Fitting a nanobody to a Rap1a-domain protein

This site posed a problem of mixed chemistry: one binder had to satisfy nonpolar side chains, exposed loop backbone and a helix face rich in glutamine. The target was a Rap1a immunity protein domain-containing protein from Bradyrhizobium sp. STM 3843, and the binder was a 125-residue nanobody. All structures and outcomes here were computed, and none was checked by experiment.

Target sequence: MSARTFLDNYDKYGVPMQDFYEKMLGANENGMSWANAAIEVEGGVKLYCMPDSLALAPQQNVQILRQYVTDHPEHAKRPFGLVLLSALRETFPCPAGKRP

Starting nanobody: QVQLQESGGGLVQPGGSLRLSCAASGLTFRVFLMGWFRQAPGKEREFVAMISWDGGSTDYADSVKGRFTISRDNGKNTVYLQMDSLKPEDTAVYYCAALALPRRSGLRDSQVFSWGQGTQVTVSS

A model of the two together, with the target as the first chain:
Amino acid sequence: MSARTFLDNYDKYGVPMQDFYEKMLGANENGMSWANAAIEVEGGVKLYCMPDSLALAPQQNVQILRQYVTDHPEHAKRPFGLVLLSALRETFPCPAGKRP
Amino acid sequence: QVQLQESGGGLVQPGGSLRLSCAASGLTFRVFLMGWFRQAPGKEREFVAMISWDGGSTDYADSVKGRFTISRDNGKNTVYLQMDSLKPEDTAVYYCAALALPRRSGLRDSQVFSWGQGTQVTVSS
């Protein structure tokens, strides 16, 4: 499912379907957050730098995805999970001293 | 790097008005709720006001309801706090904040992603 298809479906179907899409996106973000933490524990460079105490609400994940697709329409046909990762990297960039 | 810069603070008499501004840079402004907090000398920082990313929802501390109005201009990446009917107890350093929604809480429990530098507001006769 592309990021465009995800957002189009999210906007089209109303509250019950929106809850399902929010949970799907939230599960993707949660998996990415654990992968990001594992990378850091193993001495690697984090893919994005969100404060450790923060957990994004599902609606905020959707807003992050939407804003990225608006700003980068050439990426809209990529898989929504990949686009979400790119959006998180732009929204929560790591300090320059922590990048390879 | 995320930066929030407040302006518009100053000295004002009781009953007066001030308008605070907060300009955001290095931040994807439209994805954050924005808020204002304040800290008086010797006290803990307290919540003042917040506004959703589209401006459709606002919330205020009870102590400022009806006197303060939060707004945002997403075209200018700026959030505002209009402060009317100012009282001496409003004297504090006012901080702009970019907020994330907490998993299980309403707007007041949103966690702060980034803080501004602060601007002094002094209400004195």
């Amino acid at each position: 499912m592309s990021a465009r298809t995800f957002l189009d479906n999210y906007d089209k179907y109303g509250v019950p379907m929106q809850d399902f899409y929010e949970k799907m996106l939230g599960a993707n973000e949660n998996g990415m957050s654990w992968a990001n933490a594992a990378i850091e524990v193993e001495g690697g460079v984090k893919l994005y730098c969100m404060p450790d105490s923060l957990a994004l609400a599902p609606q905020q994940n959707v807003q992050i995805l939407r804003q990225y697709v608006t700003d980068h329409p050439e990426h809209a046909k990529r898989p929504f999970g990949l686009v979400l990762l790119s959006a998180l990297r732009e929204t929560f960039p790591c300090p320059a001293g922590k990048r390879p | 790097q995320v930066q929030l810069q407040e302006s518009g603070g100053g000295l004002v008499q009781p009953g007066g008005s001030l308008r605070l501004s907060c300009a955001a840079s290095g931040l994807t402004f439209r994805v954050f709720l924005m808020g204002w907090f304040r800290q008086a000398p010797g006290k803990e920082r307290e919540f003042v006001a917040m506004i959703s990313w589209d401006g459709g929802s606002t919330d205020y501390a009870d102590s400022v309801k009806g006197r303060f109005t939060i707004s945002r201009d997403n075209g200018k990446n700026t959030v505002y706090l209009q402060m009317d009917s100012l009282k001496p107890e409003d004297t504090a350093v006012y901080y702009c904040a970019a907020l994330a929604l907490p998993r299980r809480s309403g707007l007041r429990d949103s966690q702060v992603f980034s803080w501004g530098q602060g601007t002094q507001v002094t209400v004195s006769s």

Numbering runs sequentially along each chain, not by an antibody scheme. Every swap was made in the binder and judged against the baseline, the best design up to that point.

The first step, Phe113Leu, replaced a CDR3 ring that lay against target Pro51, Leu54 and Phe92. Once it was introduced, the nanobody became a weaker predicted binder. No reliable pose emerged, but leucine may have covered this nonpolar patch less well than a flat ring.

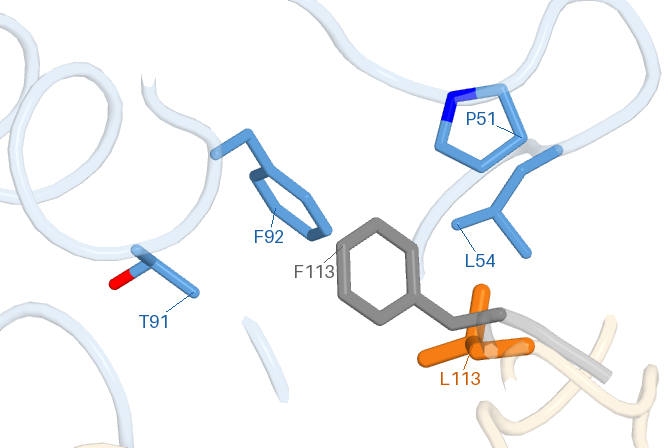
Phe113Leu beside target Pro51, Leu54, Thr91 and Phe92, with the old side chain gray, the new one orange and target residues blue. Dashes in these pictures mark polar contacts in a single prediction; only those that persist from model to model count as bonds in the text.

Trp53Arg changed the CDR2 residue resting on target Gln59, Gln60 and Gln63. Predicted binding trailed that of the baseline. The variant could not be placed with confidence; a flexible, charged chain was probably a poor substitute for a broad ring across those glutamines.

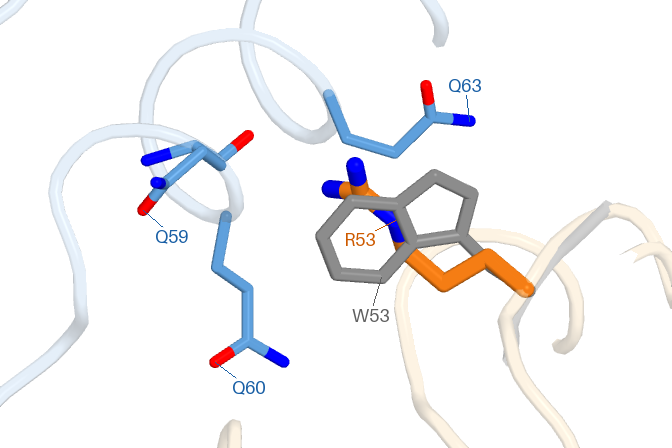
Trp53Arg, overlaid on the earlier pose, with target Gln59, Gln60 and Gln63.

Next came Ala100Phe, at a CDR3 position touching target Leu54. Predicted affinity was about unchanged, and the swap was not kept. The pose was uncertain, leaving no evidence that the ring found useful contacts.

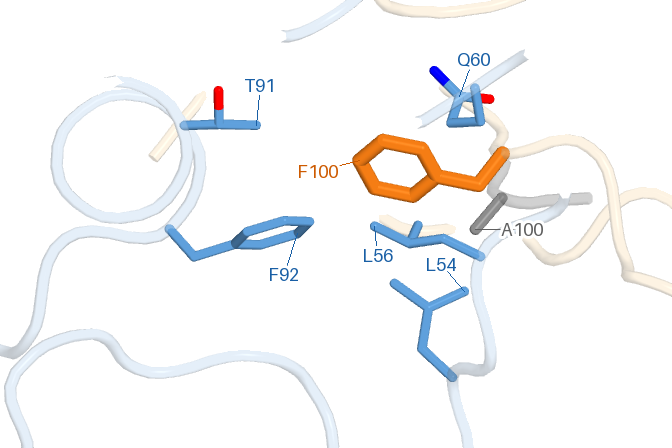
Ala100Phe near target Leu54, Leu56, Gln60 and Phe92.

Arg30Tyr altered a CDR1 residue that leaned on target Gln67 and hydrogen-bonded through its backbone to Gln63. With tyrosine there, modelled binding weakened. There was no dependable pose, though the loss of arginine's charge or reach could have mattered.

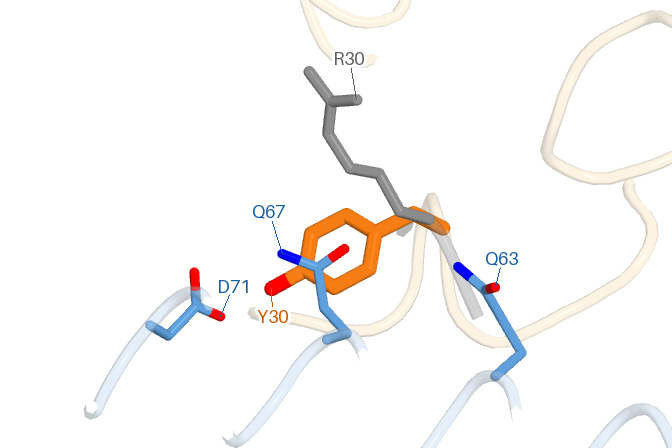
Arg30Tyr, overlaid on the earlier pose, with target Gln63, Gln67 and Asp71.

Thr28Lys lengthened a CDR1 side chain that only grazed target Gln67, Glu90 and Thr91. Predicted binding far surpassed that of the baseline, and this variant took its place. Lys28 formed salt bridges with target Asp71 and Glu90 and lay against Glu90 and Thr91. Its long, positive side chain apparently reached two acids that threonine could not engage.

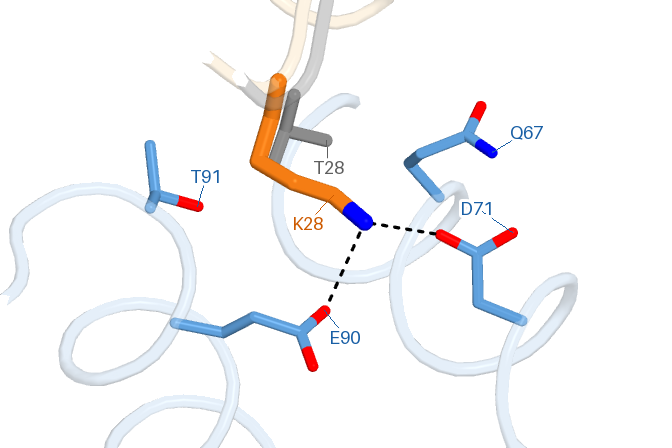
Thr28Lys with target Gln67, Asp71, Glu90 and Thr91.

Phe113Met returned to the ring covering target Pro51, Leu54 and Phe92. Computed affinity worsened. Methionine reached only Phe92, suggesting that a slender chain left the patch underfilled, even though binder Leu101 picked up target Gln59.

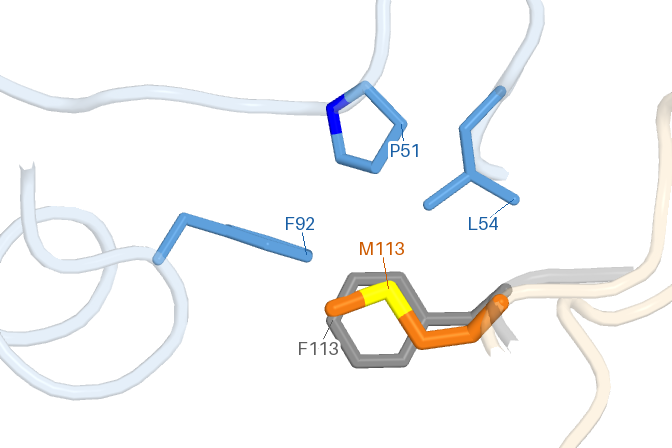
Phe113Met with target Pro51, Leu54 and Phe92.

Arg30Leu revisited the residue contacting target Gln63 and Gln67. The swap made the nanobody a far weaker predicted binder. Leucine kept both contacts, while binder Leu101 gained target Gln59 and binder Lys28 lost its packing against Glu90. These small shifts hardly explained the drop. Both replacements at position 30 removed a positive charge, which may have been useful near the target's acids.

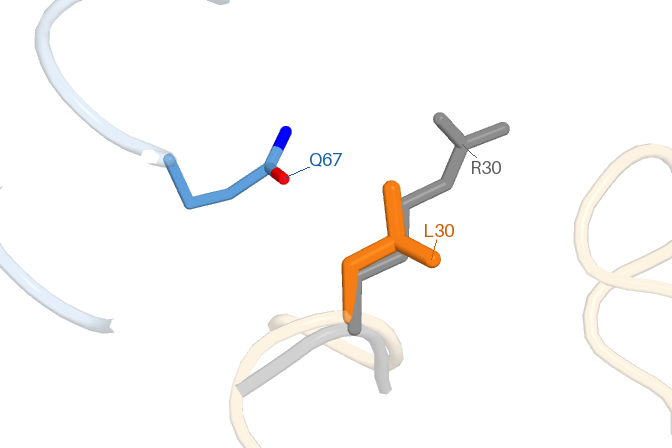
Arg30Leu beside target Gln67.

Ala100Val added two methyl groups to the residue touching target Leu54. Modelled binding exceeded that of the baseline, and the swap was carried forward. Val100 met target Leu56 and Phe92, and binder Leu101 and Arg103 gained backbone-to-backbone hydrogen bonds with target Ala57 and Ala55, respectively. Binder Lys28 lost contact with target Thr91, and Phe113 with Leu54. A compact branched group may have seated CDR3 along the target loop in a way that neither alanine nor phenylalanine did.

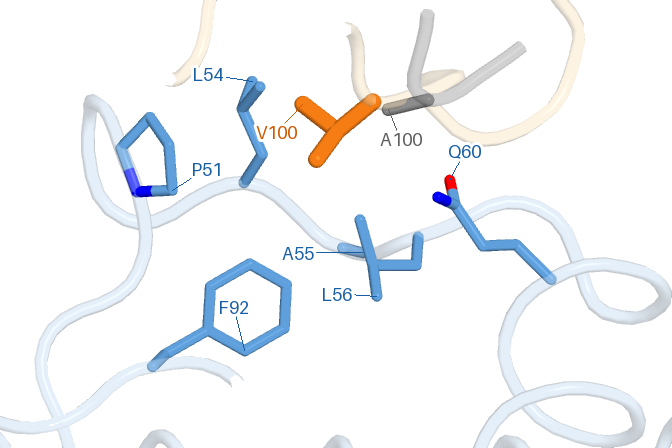
Ala100Val among target Leu54, Ala55, Leu56, Gln60 and Phe92.

The following step combined Lys28Thr/Leu99Ala/Val100Ala/Gln111Asn. On the target, Lys28 had bridged Asp71 and Glu90, Leu99 had brushed Gln60, Val100 had met Leu56 and Phe92, and Gln111 had touched Leu54. Predicted affinity fell sharply, and no trustworthy pose remained. Undoing both earlier gains was the likely cause, although the four effects could not be separated.

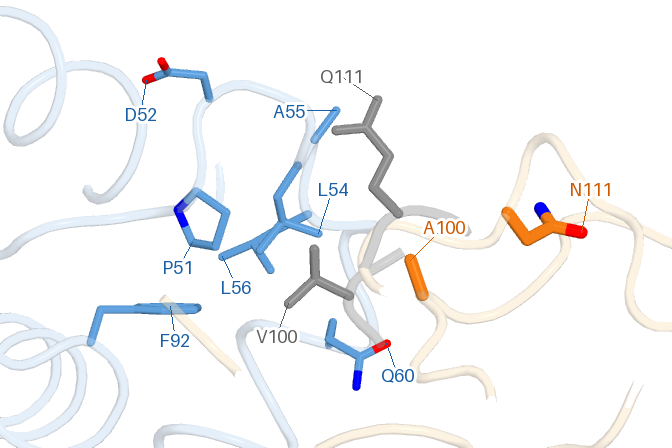
Val100Ala and Gln111Asn near target Leu54, Leu56, Gln60 and Phe92.

Leu33Thr/Trp53Tyr/Leu101Met/Arg103Tyr spanned all three CDRs. Leu33 had skimmed target Gln60, Trp53 had covered Gln59, Gln60 and Gln63, and Leu101 had bonded to Ala57 and Gln60. Arg103 had contacted target Gly26 and Ala55 and formed a salt bridge with Glu29. Together the swaps gave a much weaker predicted binder. With the pose unresolved and several contacts altered at once, no single swap could be blamed.

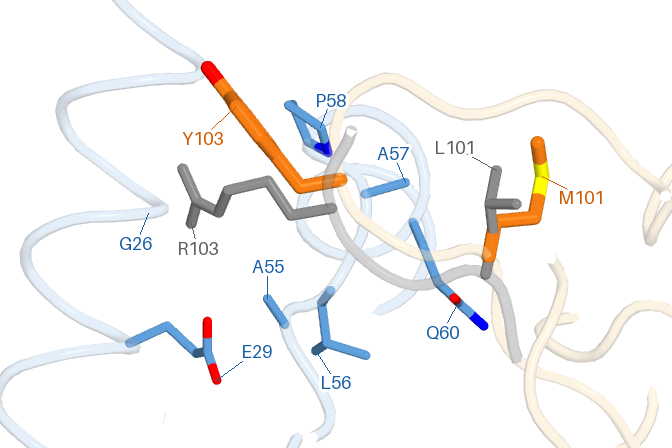
Arg103Tyr and Leu101Met near target Gly26, Glu29, Ala55, Ala57 and Gln60.

Arg103Gly, on its own, removed the side chain that reached target Gly26, Glu29 and Ala55. Predicted binding fell far behind the baseline's. Only the backbone hydrogen bond to Ala55 survived, so the lost salt bridge and packing plausibly mattered in this version of the loop.

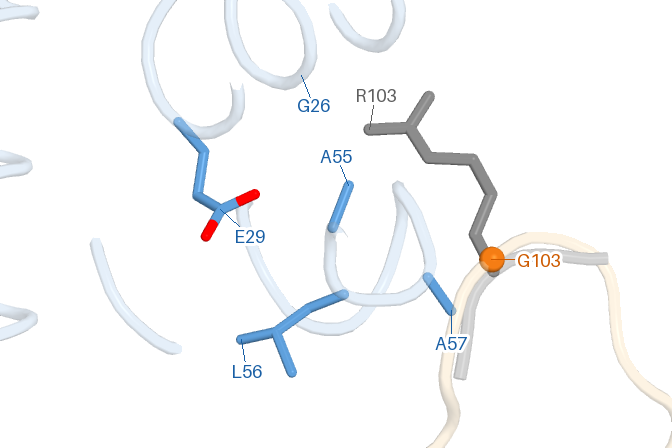
Arg103Gly with target Gly26, Glu29 and Ala55.

Leu99Ala/Pro102Asn/Arg103Gly/Phe113Tyr changed four CDR3 residues. Leu99 had brushed target Gln60, Pro102 had rested on Leu54, Arg103 had held Gly26, Glu29 and Ala55, and Phe113 had covered Pro51 and Phe92. Computed affinity improved, and all four swaps entered the baseline. Tyr113 spanned target Pro51, Leu54 and Phe92, while Ala99 stayed marginal and Asn102 and Gly103 only grazed Ala57. Binder Trp53 gained a hydrogen bond to target Gln63, Val100 reached Leu54, and Leu101 reached Gln59. Since Arg103Gly alone had been costly, the accompanying swaps perhaps let the loop settle differently, but none could be credited individually.

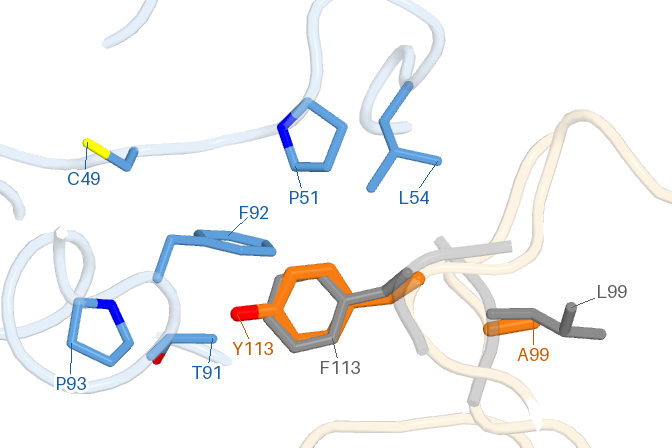
Phe113Tyr and Leu99Ala with target Pro51, Leu54, Phe92 and Pro93.

Arg104Gly trimmed a CDR3 residue with no lasting target contact. The nanobody became neither a tighter nor a weaker predicted binder, and the baseline stood. Glycine made no steady contact either, consistent with a position outside the interface.

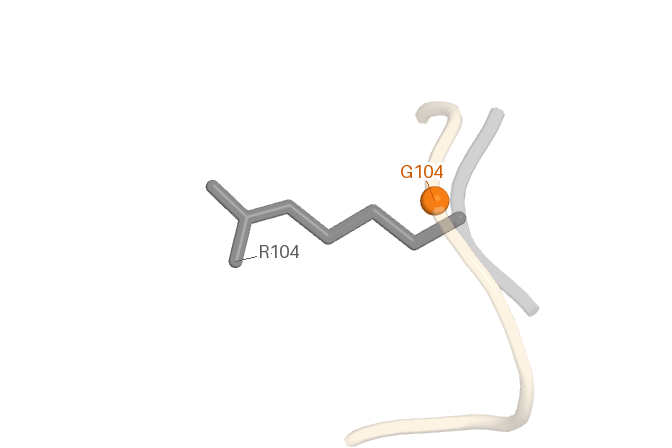
Arg104Gly, with no target residue close enough to be drawn.

Ser110Gly affected a residue at the fringe of target Ser53 and Leu54. Modelled binding resembled that of the baseline, which was retained. Glycine stayed just as peripheral, so the hydroxyl seemed to contribute little.

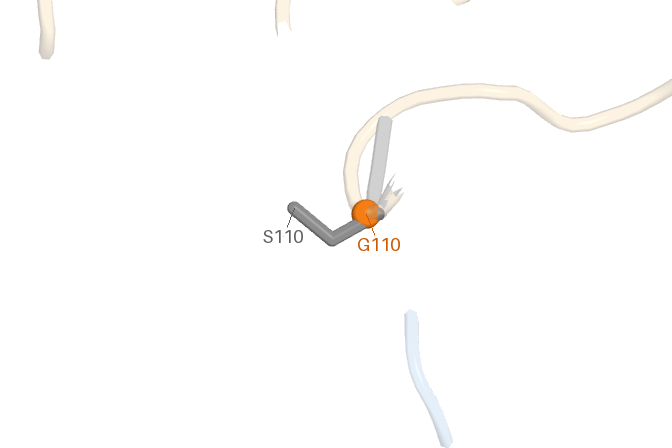
Ser110Gly, with no target residue within drawing range.

Tyr113Asp replaced the ring over target Pro51, Leu54 and Phe92. Predicted affinity dropped steeply. The complex could not be modelled reliably, but a short carboxylate would be expected to cover little of that patch and to pay heavily for shedding water there.

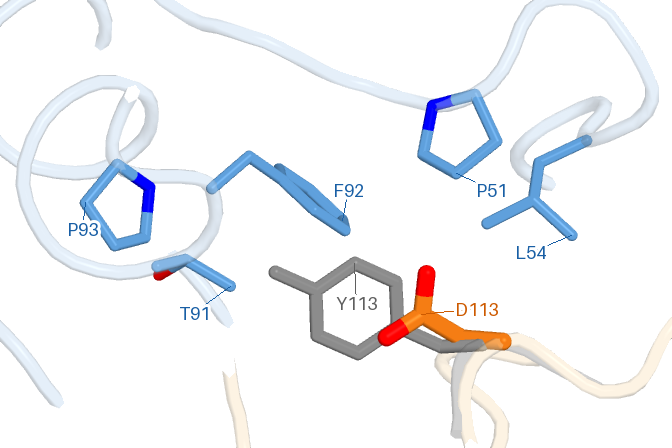
Tyr113Asp, overlaid on the earlier pose, with target Pro51, Leu54 and Phe92.

Phe32Ser/Val100Ala/Leu101Asn/Ser110Asn came next. On the target, Phe32 had lain against Thr91 and Phe92, Val100 against Leu54, Leu56 and Gln60, and Leu101 along Ala57, Gln59 and Gln60; Ser110 had skirted Ser53 and Leu54. With these swaps in place, predicted binding became far weaker. No convincing pose was found. Shrinking or making polar three nonpolar contact residues probably explained the loss, in unknown shares.

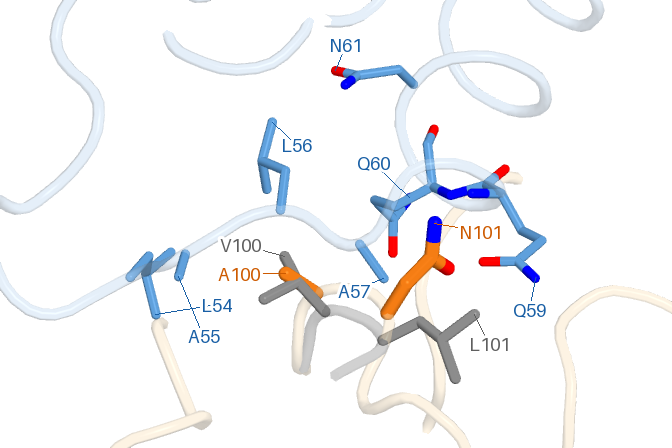
Leu101Asn and Val100Ala, overlaid on the earlier pose, with target Leu54, Leu56, Ala57, Gln59 and Gln60.

Ala99Leu restored the original residue where alanine just brushed target Gln60. Predicted binding matched the baseline's closely, so alanine stayed. Leucine was equally marginal. Binder Asn102 gained target Ala55 and Gln111 gained Ser53 and Leu54, while Tyr113 lost Leu54. The result suggested that Leu99Ala had contributed little to the earlier four-swap gain.

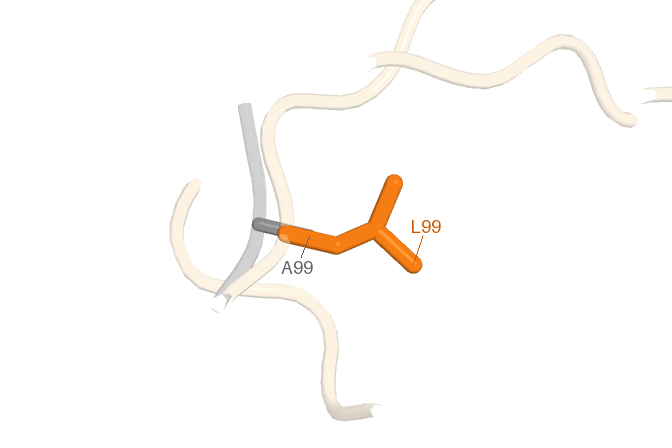
Ala99Leu, with no target residue near enough to be shown.

Tyr113Leu exchanged the ring on target Pro51, Leu54 and Phe92 for a branched chain. Computed affinity declined. Leucine touched all three residues, so the list of partners did not explain the result. As with the earlier leucine and methionine, the missing feature may have been a broad aromatic face.

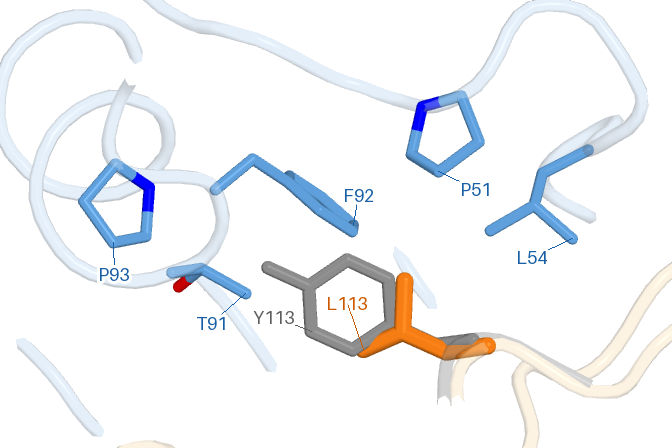
Tyr113Leu with target Pro51, Leu54 and Phe92.

Val112Trp enlarged a CDR3 residue that made only glancing contact with target Leu54. Once it was introduced, the nanobody became a far weaker predicted binder. Tryptophan found no steady partner. Binder Arg104 gained a salt bridge with target Glu22 and Gln111 a hydrogen bond to the Ser53 backbone, but Leu101 lost its packing on Ala57 and Gln59. The bulky ring may have distorted the loop.

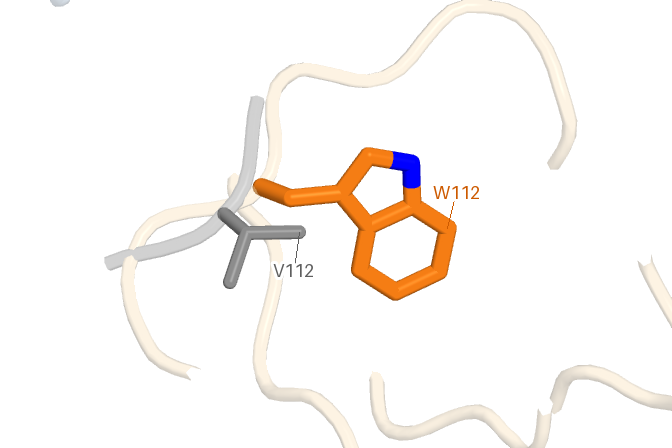
Val112Trp, with no target residue close enough to appear.

The best design carried Thr28Lys/Leu99Ala/Ala100Val/Pro102Asn/Arg103Gly/Phe113Tyr. It was predicted to bind far better than the starting nanobody, with a confidently modelled interface.

Final nanobody: QVQLQESGGGLVQPGGSLRLSCAASGLKFRVFLMGWFRQAPGKEREFVAMISWDGGSTDYADSVKGRFTISRDNGKNTVYLQMDSLKPEDTAVYYCAAAVLNGRSGLRDSQVYSWGQGTQVTVSS

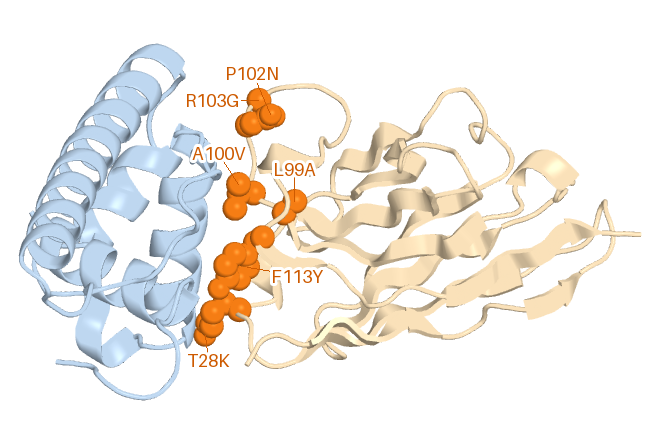
The final complex, with the target pale blue, the binder pale orange and side chains that differ from the start shown as orange spheres.

For this target, the predictions favored a long cation at binder position 28 to meet target Asp71 and Glu90, an aromatic ring at 113 over Pro51, Leu54 and Phe92, and a compact branched residue at 100 against Leu54 and Leu56. They also favored keeping binder Arg30 and Trp53 on the glutamine-rich helix. Binder Val31, Phe32 and Leu101 completed the interface with nonpolar packing, and Val31 and Leu101 added backbone hydrogen bonds, though none of the three was tested alone. Positions 99, 104 and 110 tolerated the single swaps tried. The predictions disfavored aliphatic or acidic residues at 113, leucine or tyrosine at 30, arginine at 53, tryptophan at 112, and removing Arg103 without accompanying changes in CDR3.